# Side-chain swaps in a minibinder against an archaeal type III secretion system chaperone

Target, an archaeal type III secretion system chaperone: MLTLSIVDHIASLLDSVDIKYTREDNVLMMRWKTDHFEDLKIKIVTNKDESWAYIVAPFTNFYEVEETKRMKLAYDMLKESWKANGVKFAIDDDDDIIVIAETNDTDLTGEEVRTLVGHVVHACDTLWEIYPA

Starting binder, 87 residues: MSIEDMSREELEDLLATSNEYLWDGSPMTKDGESDNGGPVRELIEDYPAVAEYLTARYGFVLEEHDDDEAWDFARRFADDLRARLAA

Predicted starting complex, target first:
Amino acid sequence: MLTLSIVDHIASLLDSVDIKYTREDNVLMMRWKTDHFEDLKIKIVTNKDESWAYIVAPFTNFYEVEETKRMKLAYDMLKESWKANGVKFAIDDDDDIIVIAETNDTDLTGEEVRTLVGHVVHACDTLWEIYPA
Amino acid sequence: MSIEDMSREELEDLLATSNEYLWDGSPMTKDGESDNGGPVRELIEDYPAVAEYLTARYGFVLEEHDDDEAWDFARRFADDLRARLAA
Repeated sequence: MLTLSIVDHIASLLDSVDIKYTREDNVLMMRWKTDHFEDLKIKIVTNKDESWAYIVAPFTNFYEVEETKRMKLAYDMLKESWKANGVKFAIDDDDDIIVIAETNDTDLTGEEVRTLVGHVVHACDTLWEIYPA
Repeated sequence: MSIEDMSREELEDLLATSNEYLWDGSPMTKDGESDNGGPVRELIEDYPAVAEYLTARYGFVLEEHDDDEAWDFARRFADDLRARLAA
């Protein structure tokens, strides 16, 4: 399994727990209706050597946030990352705000994947709640 | 036309189309519910190459499957086509 690709393995795990996804190359794409989002988009990607998988929900660019509200948002993201289990809020290399969970577990189960996706979904609703109007 | 008779470009176009239908049918709630049946049934009904493949490969019969099963078969088609194009 791991000699093929971690994405193929994760895709089979999503199938085992009846999570709908589409696939383009080595990216798995999901759509979720949540408490605050009618159509939350989540992707699963890997690092270059496929030693890690990431469950990512991208949001707006940090510099699109009104300048006077950026520090409070960043502070709240750090505090919420402390409270969250298995998920964090971050600003990526393109300065996009993201919610991200990660795993390098070679023994990952379908229920563990569902749990990680659930952490990302919940954190996205938290981000919505702290995001400045 | 059967996928066996399609050019590489035609197969790539069919894969892209199939992914659009799958994407339209993919939203889920946190309870695992979805309304994904319309788009994937439309794919299978409107594209005989997809229906013929699923029947030949998997014994698929559209009216015998619920929406989740139909979605799963449509995704299997896309996965199989992607693997074929990668070979």

The site on the target took in strand residues T22, R23, M29 to W32 and K41, loop residues D18 to Y21, D25 and K33, and helical D15. The binder faced it with helix 1, the following loop and helix 4. All structures and binding effects here came from prediction, not from laboratory tests. Each trial was compared with the parent sequence, the best design up to that point.

## Trial 1: L to E at position 22

L22, in binder helix 1, only grazed target T22. The swap likely disfavored complex formation and was dropped. The variant had no reliable docked structure. So light a contact did not explain the loss, though the leucine may have supported the binder's own packing.

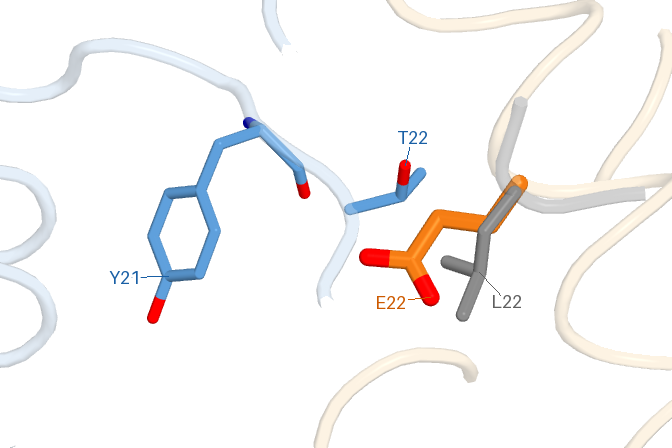
L to E at position 22 near target Y21 and T22, with the old side chain gray, the new one orange and target residues blue. Only one of the repeated predictions is pictured each time, with dashes for its possible hydrogen bonds; the description keeps to bonds found in a majority of the models.

## Trial 2: M to W at position 28

Binder loop residue M28 lay against target I19, K20 and W32, while its backbone hydrogen-bonded to the backbone of target R31 and K33. My read on this swap was a probable loss in predicted affinity, and M28 stayed. No convincing complex emerged. A rigid indole may have been too bulky to fit where the backbones paired.

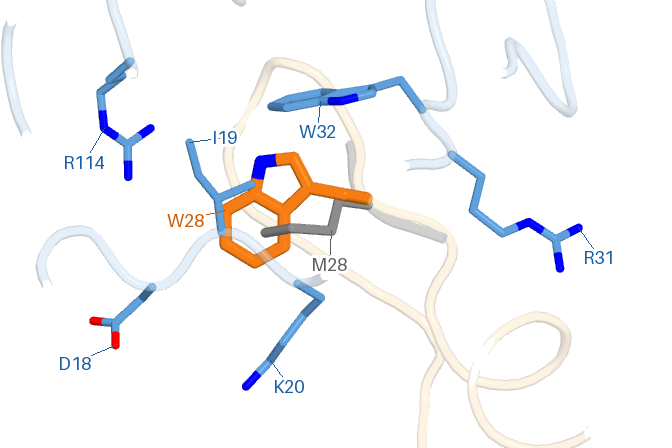
M to W at position 28, with target I19, K20, R31 and W32.

## Trial 3: M to E at position 28

This swap replaced the same methionine, nestled among target I19, K20 and W32. Modelled binding showed a loss relative to the parent sequence, which was kept. The variant could not be placed with confidence. Glutamate is close to methionine in length, so the likelier problem was a partly buried charge, with target D18 nearby.

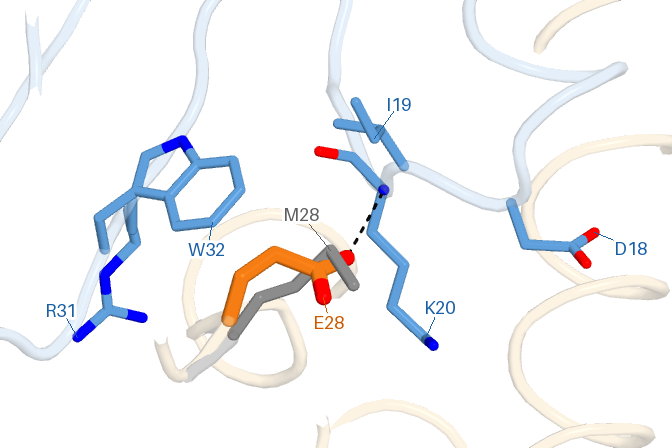
M to E at position 28, with target D18, I19, K20 and W32.

## Trial 4: D to L at position 24 and S to D at position 26

Both residues sat near the end of binder helix 1, where D24 brushed target R31 and S26 brushed target K20 and R31. With both swaps, the complex was predicted to form less readily, and neither was kept. Its arrangement was uncertain, and this trial alone could not apportion the loss.

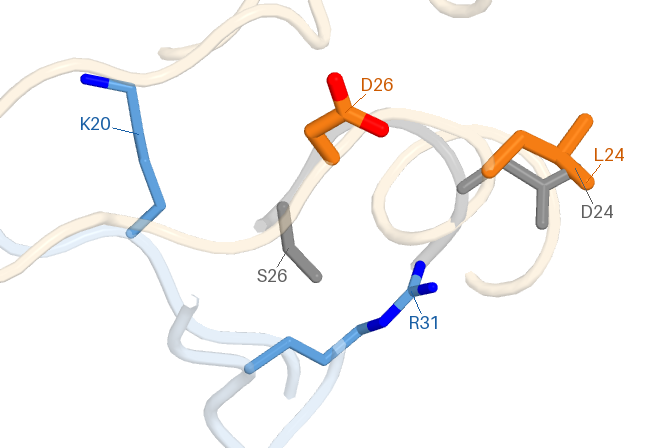
D to L at position 24 and S to D at position 26, laid onto the parent's pose, with target K20 and R31.

## Trial 5: S to D at position 26

Here only the serine beside target K20 and R31 was replaced. Predicted affinity fell, so S26 stayed. Again there was no dependable pose, showing that this swap was harmful without the one at position 24. Aspartate might seem suited to basic neighbors, but the end of the helix perhaps needed a smaller side chain.

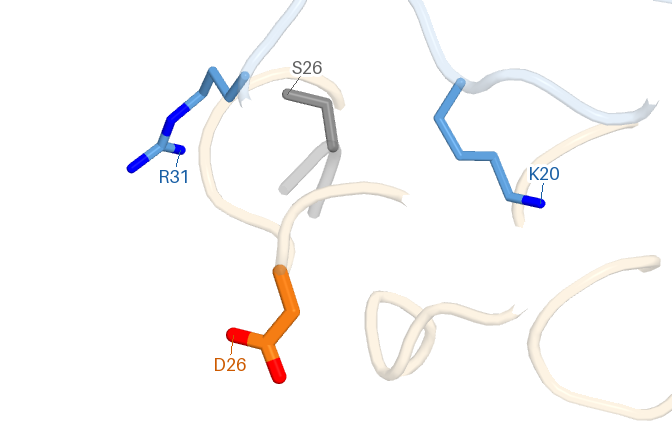
S to D at position 26, laid onto the parent's pose, with target K20 and R31.

## Trial 6: N to Q at position 19

N19, in binder helix 1, made glancing contact with target T22 and R23. The swap likely left complex formation unaffected and was not adopted. Q19 touched the same residues just as lightly, suggesting that extra length alone added little. Elsewhere, binder K30 reached target T34 and D125, while binder R82 stopped packing against target R23.

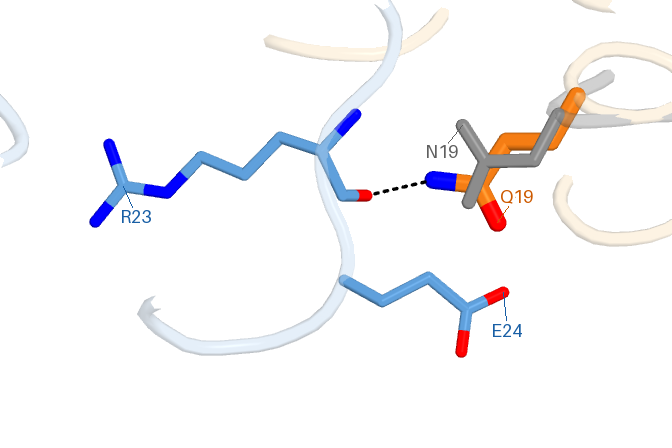
N to Q at position 19, with target R23 and E24.

## Trial 7: M to Q at position 28

M28 still rested on target I19, K20 and W32. I read this swap as a probable gain in predicted affinity, and the variant became the parent sequence.

Q28 kept the backbone pairing with target R31 and K33 and the packing on K20 and W32, and added a hydrogen bond to the K20 backbone. A neutral amide of about methionine's length seemed to satisfy that backbone without the charge of glutamate. The gain came despite binder K30 losing its salt bridge to target D35 and binder W71 its packing on target Y21.

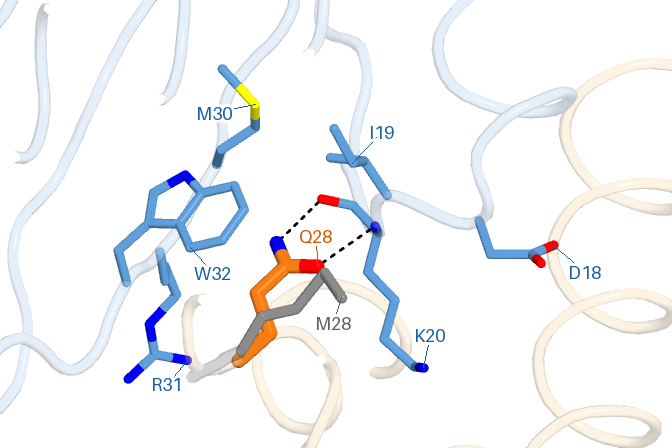
M to Q at position 28, with target I19, K20, R31 and W32.

## Trial 8: L to A at position 22 and R to V at position 75

Binder L22 skimmed target T22. R75, in binder helix 4, formed a salt bridge with target D15 and both packed against and hydrogen-bonded to target Y21. Computed binding showed a large loss relative to the parent sequence, and both swaps were discarded. No credible complex was found. Valine could not supply arginine's polar contacts, but the shortened side chain at position 22 may also have contributed.

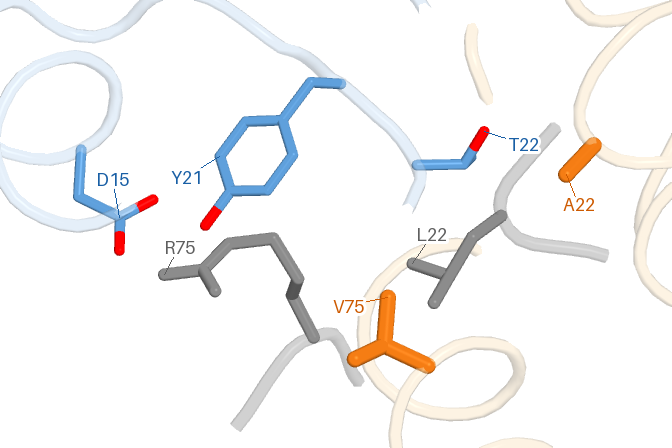
L to A at position 22 and R to V at position 75, with target D15, Y21 and T22.

## Trial 9: L to R at position 22 and Q to Y at position 28

Binder L22 lay at the edge of target T22, and binder Q28 sat against target K20 and W32, bonded to the K20 backbone. The complex was predicted to form far less readily, so the parent sequence stood. Docking was unresolved. Tyrosine may have crowded the loop, as suspected for tryptophan, but its effect could not be separated from the arginine's.

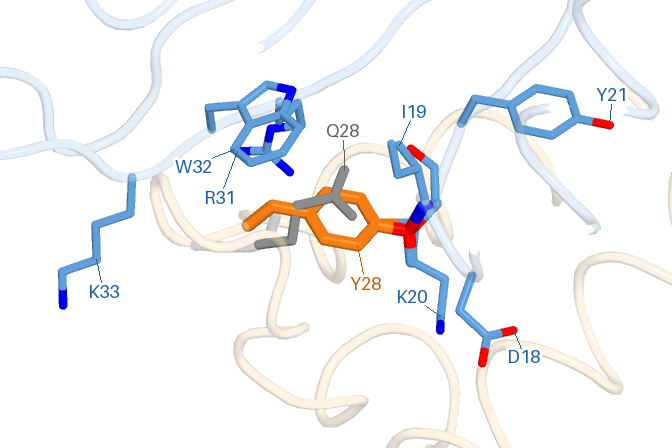
Q to Y at position 28, with target I19, K20, R31, W32 and K33.

## Trial 10: Q to Y at position 28 and S to D at position 34

Q28 and S34, both in the binder loop, packed against target K20, and Q28 also met target W32. With these swaps, predicted affinity fell sharply, and neither was carried forward. The model offered no trustworthy pose. Tyrosine at position 28 was the common suspect in this trial and the previous one, although it was never tested alone.

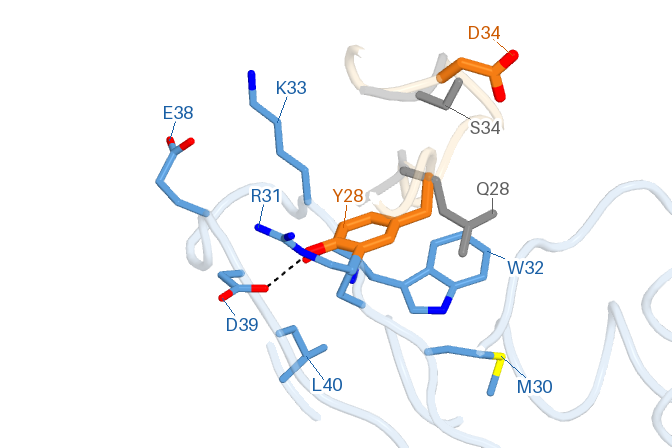
Q to Y at position 28 and S to D at position 34, with target R31, W32 and K33.

## Trial 11: K to E at position 30 and R to P at position 82

Binder loop residue K30 just reached target W32. R82, in binder helix 4, packed against target R23 despite their like charges. Together the swaps likely left complex formation unchanged, and the parent sequence was retained.

E30 packed on target V121 and H122, hydrogen-bonded to H122 and made a backbone-mediated hydrogen bond with target R114. P82 had no lasting contact. Binder T29 left target K33, and binder D72 came near the like charge of target D18. Gains and losses may have cancelled.

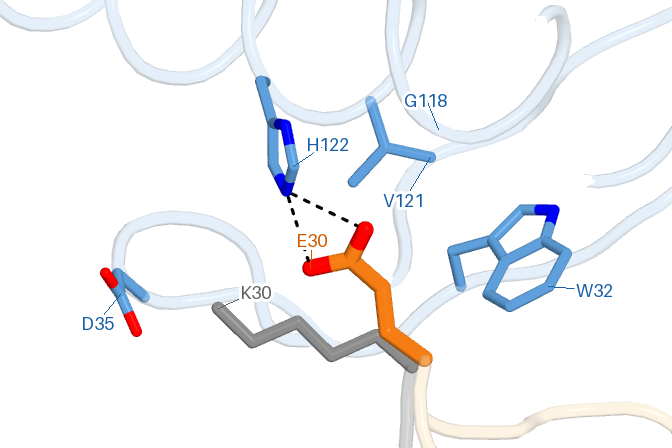
K to E at position 30, with target W32, V121 and H122.

## Trial 12: W to F at position 23

W23, in binder helix 1, lay across target T22, M29, R31 and K41 and had a backbone-mediated hydrogen bond with R31. My read was a probable large loss in predicted affinity, so W23 stayed. The variant lacked a well-defined binding mode. Phenylalanine's smaller ring probably covered too little of this strand surface.

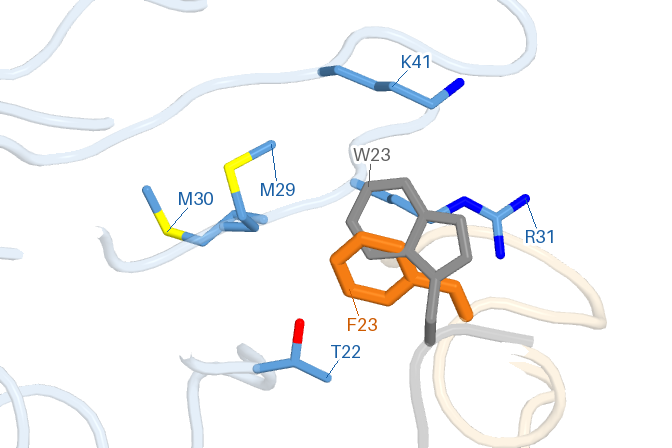
W to F at position 23, with target T22, M29, R31 and K41.

## Trial 13: N to E at position 19 and S to N at position 26

In binder helix 1, N19 lightly touched target T22 and R23, and S26 lightly touched target K20 and R31. Modelled binding showed a large gain over the parent sequence, and both swaps were carried forward.

E19 packed on target R23 and hydrogen-bonded to its backbone, while N26 held no steady contact. Binder G25 gained a backbone hydrogen bond to target R31, binder P27 met target W32 and K33, and binder R75 lost its salt bridge to target D15. Since glutamine at position 19 had made no difference, negative charge near R23 was a plausible cause, though this pair did not isolate it.

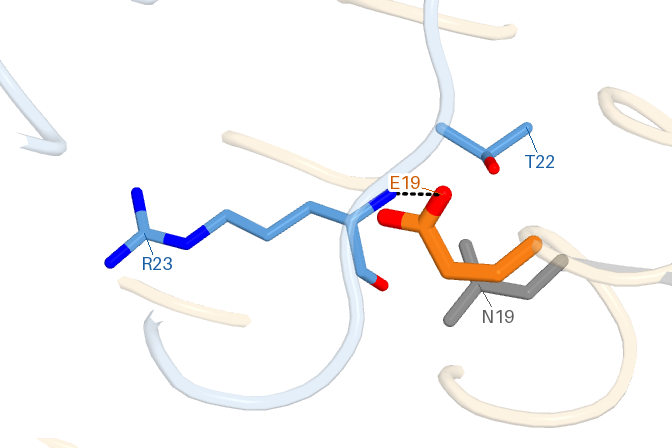
N to E at position 19, with target T22 and R23.

## Trial 14: L to I at position 22

Binder L22 still had only marginal contact with target T22. After this swap, the complex was expected to form much less readily, and leucine was kept. No reliable pose remained. The target contacts could not explain such sensitivity to an isomer. As with glutamate, the cause may have been the loss of leucine's particular shape and helix preference within the binder.

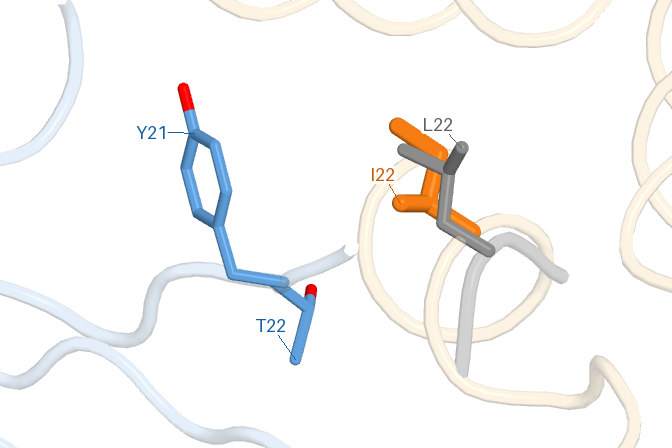
L to I at position 22, with target Y21 and T22.

## Trial 15: N to S at position 26

Binder N26 had no persistent contact with the target. With serine restored, predicted affinity rose, and this variant became the parent sequence.

S26 again brushed target K20 and R31, while the added contacts of binder G25 and P27 disappeared. The contacts did not account for the gain, but serine had now outdone both aspartate and asparagine, consistent with a need for a small residue. The reversal also isolated E19 as the source of the improvement in trial 13.

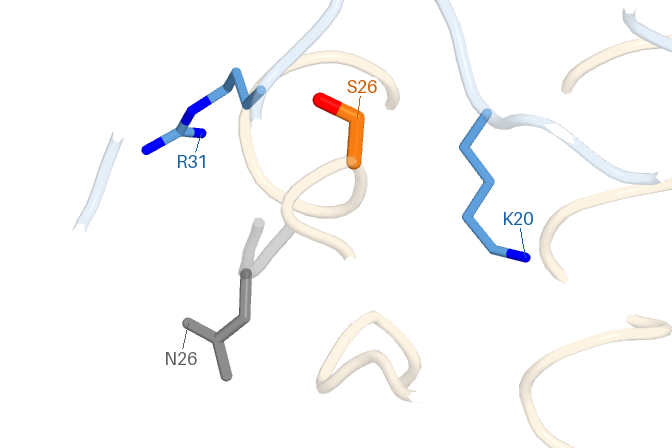
N to S at position 26, the old binder laid onto the new pose, with target K20 and R31.

## Trial 16: K to Q at position 30

Binder K30 made faint contact with target W32 and K33. The swap likely had no real effect on complex formation and was not kept. Q30 packed against target W32 and V121 to no evident benefit, suggesting a tolerant position at the rim of the interface.

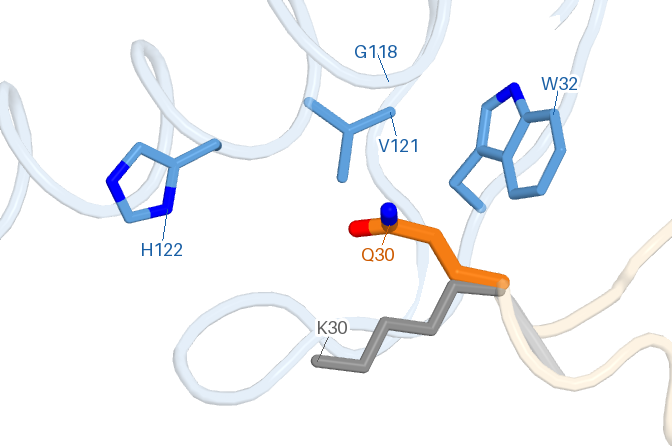
K to Q at position 30, with target W32, V121 and H122.

## Trial 17: W to N at position 71

W71, in binder helix 4, rested against target K20 and Y21. I read the swap as a probable steep drop in predicted affinity, and W71 was retained. The variant could not be docked convincingly. A small polar amide presumably could not replace the broad ring that covered the lysine's aliphatic stem and the tyrosine.

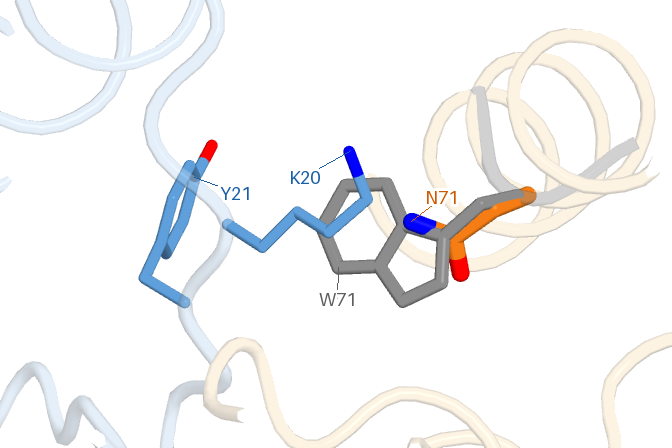
W to N at position 71, laid onto the parent's pose, with target K20 and Y21.

## Trial 18: Q to N at position 28

Binder Q28 packed on target K20 and W32, bonded to the K20 backbone and paired its own backbone with target R31 and K33. Computed binding showed a large loss relative to the parent sequence, so glutamine stayed.

N28 preserved those interactions and added packing on target I19 and a bond to the R31 backbone. Binder G25 and P27 gained contacts too, while binder S34 left target K20. These contacts did not explain the result, though the shorter side chain may have strained the loop to reach its partners.

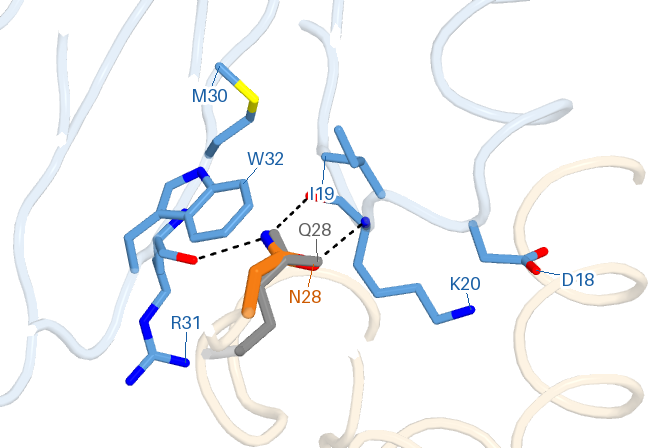
Q to N at position 28, with target I19, K20, R31 and W32.

## Trial 19: R to K at position 82

Binder R82 packed on target R23 and hydrogen-bonded to its backbone, despite their shared charge. With lysine, the complex was predicted to form less readily, and the swap was dropped.

K82 made no stable contact, binder E19 lost its hold on target R23, and binder S34 left target K20. Salt bridges from binder D35 to target K33 and binder R75 to target D15 did not compensate. Arginine may have helped organize the contacts around R23. Its earlier removal had seemed harmless, but that was before E19 and alongside another swap.

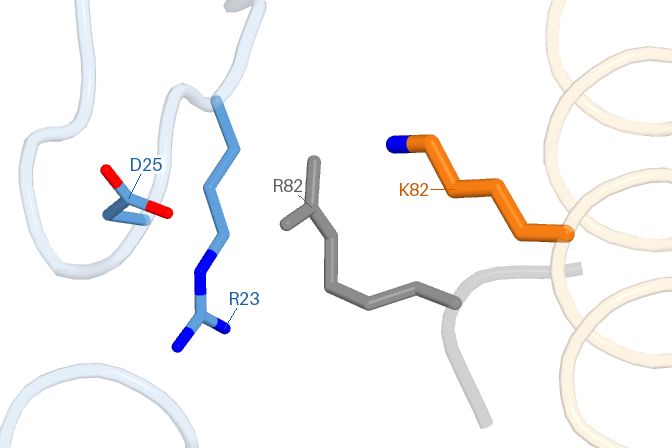
R to K at position 82, with target R23 and D25.

## The resulting design

The best design overall came from trial 15: MSIEDMSREELEDLLATSEEYLWDGSPQTKDGESDNGGPVRELIEDYPAVAEYLTARYGFVLEEHDDDEAWDFARRFADDLRARLAA

It differed from the start by N to E at position 19 and M to Q at position 28. Its predicted binding was far better, and its interface was modelled with confidence.

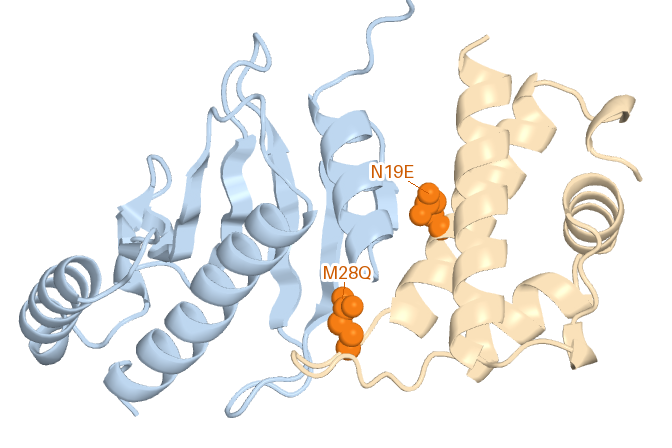
The whole final complex, with the target pale blue, the binder pale orange and the side chains that differ from the start as orange spheres.

## What this target wanted from a binder

The predictions favored tryptophans at binder positions 23 and 71, the first over target T22, M29, R31 and K41, the second over target K20 and Y21. At position 28 they favored glutamine, neutral and long enough to bond to the target K20 backbone while the binder loop paired with target R31 and K33. Target R23 was best met by glutamate at binder position 19 and arginine at 82. Binder D68 paired with target K20 and binder R75 with target Y21, though neither was tested alone.

The predictions also favored keeping binder L22 and S26 despite their slight target contacts, whereas position 30 appeared tolerant. They argued against shrinking either tryptophan, enlarging S26, or putting a bulky, acidic or shorter residue at position 28. Added contacts and conservative swaps were no guarantee of better predicted binding.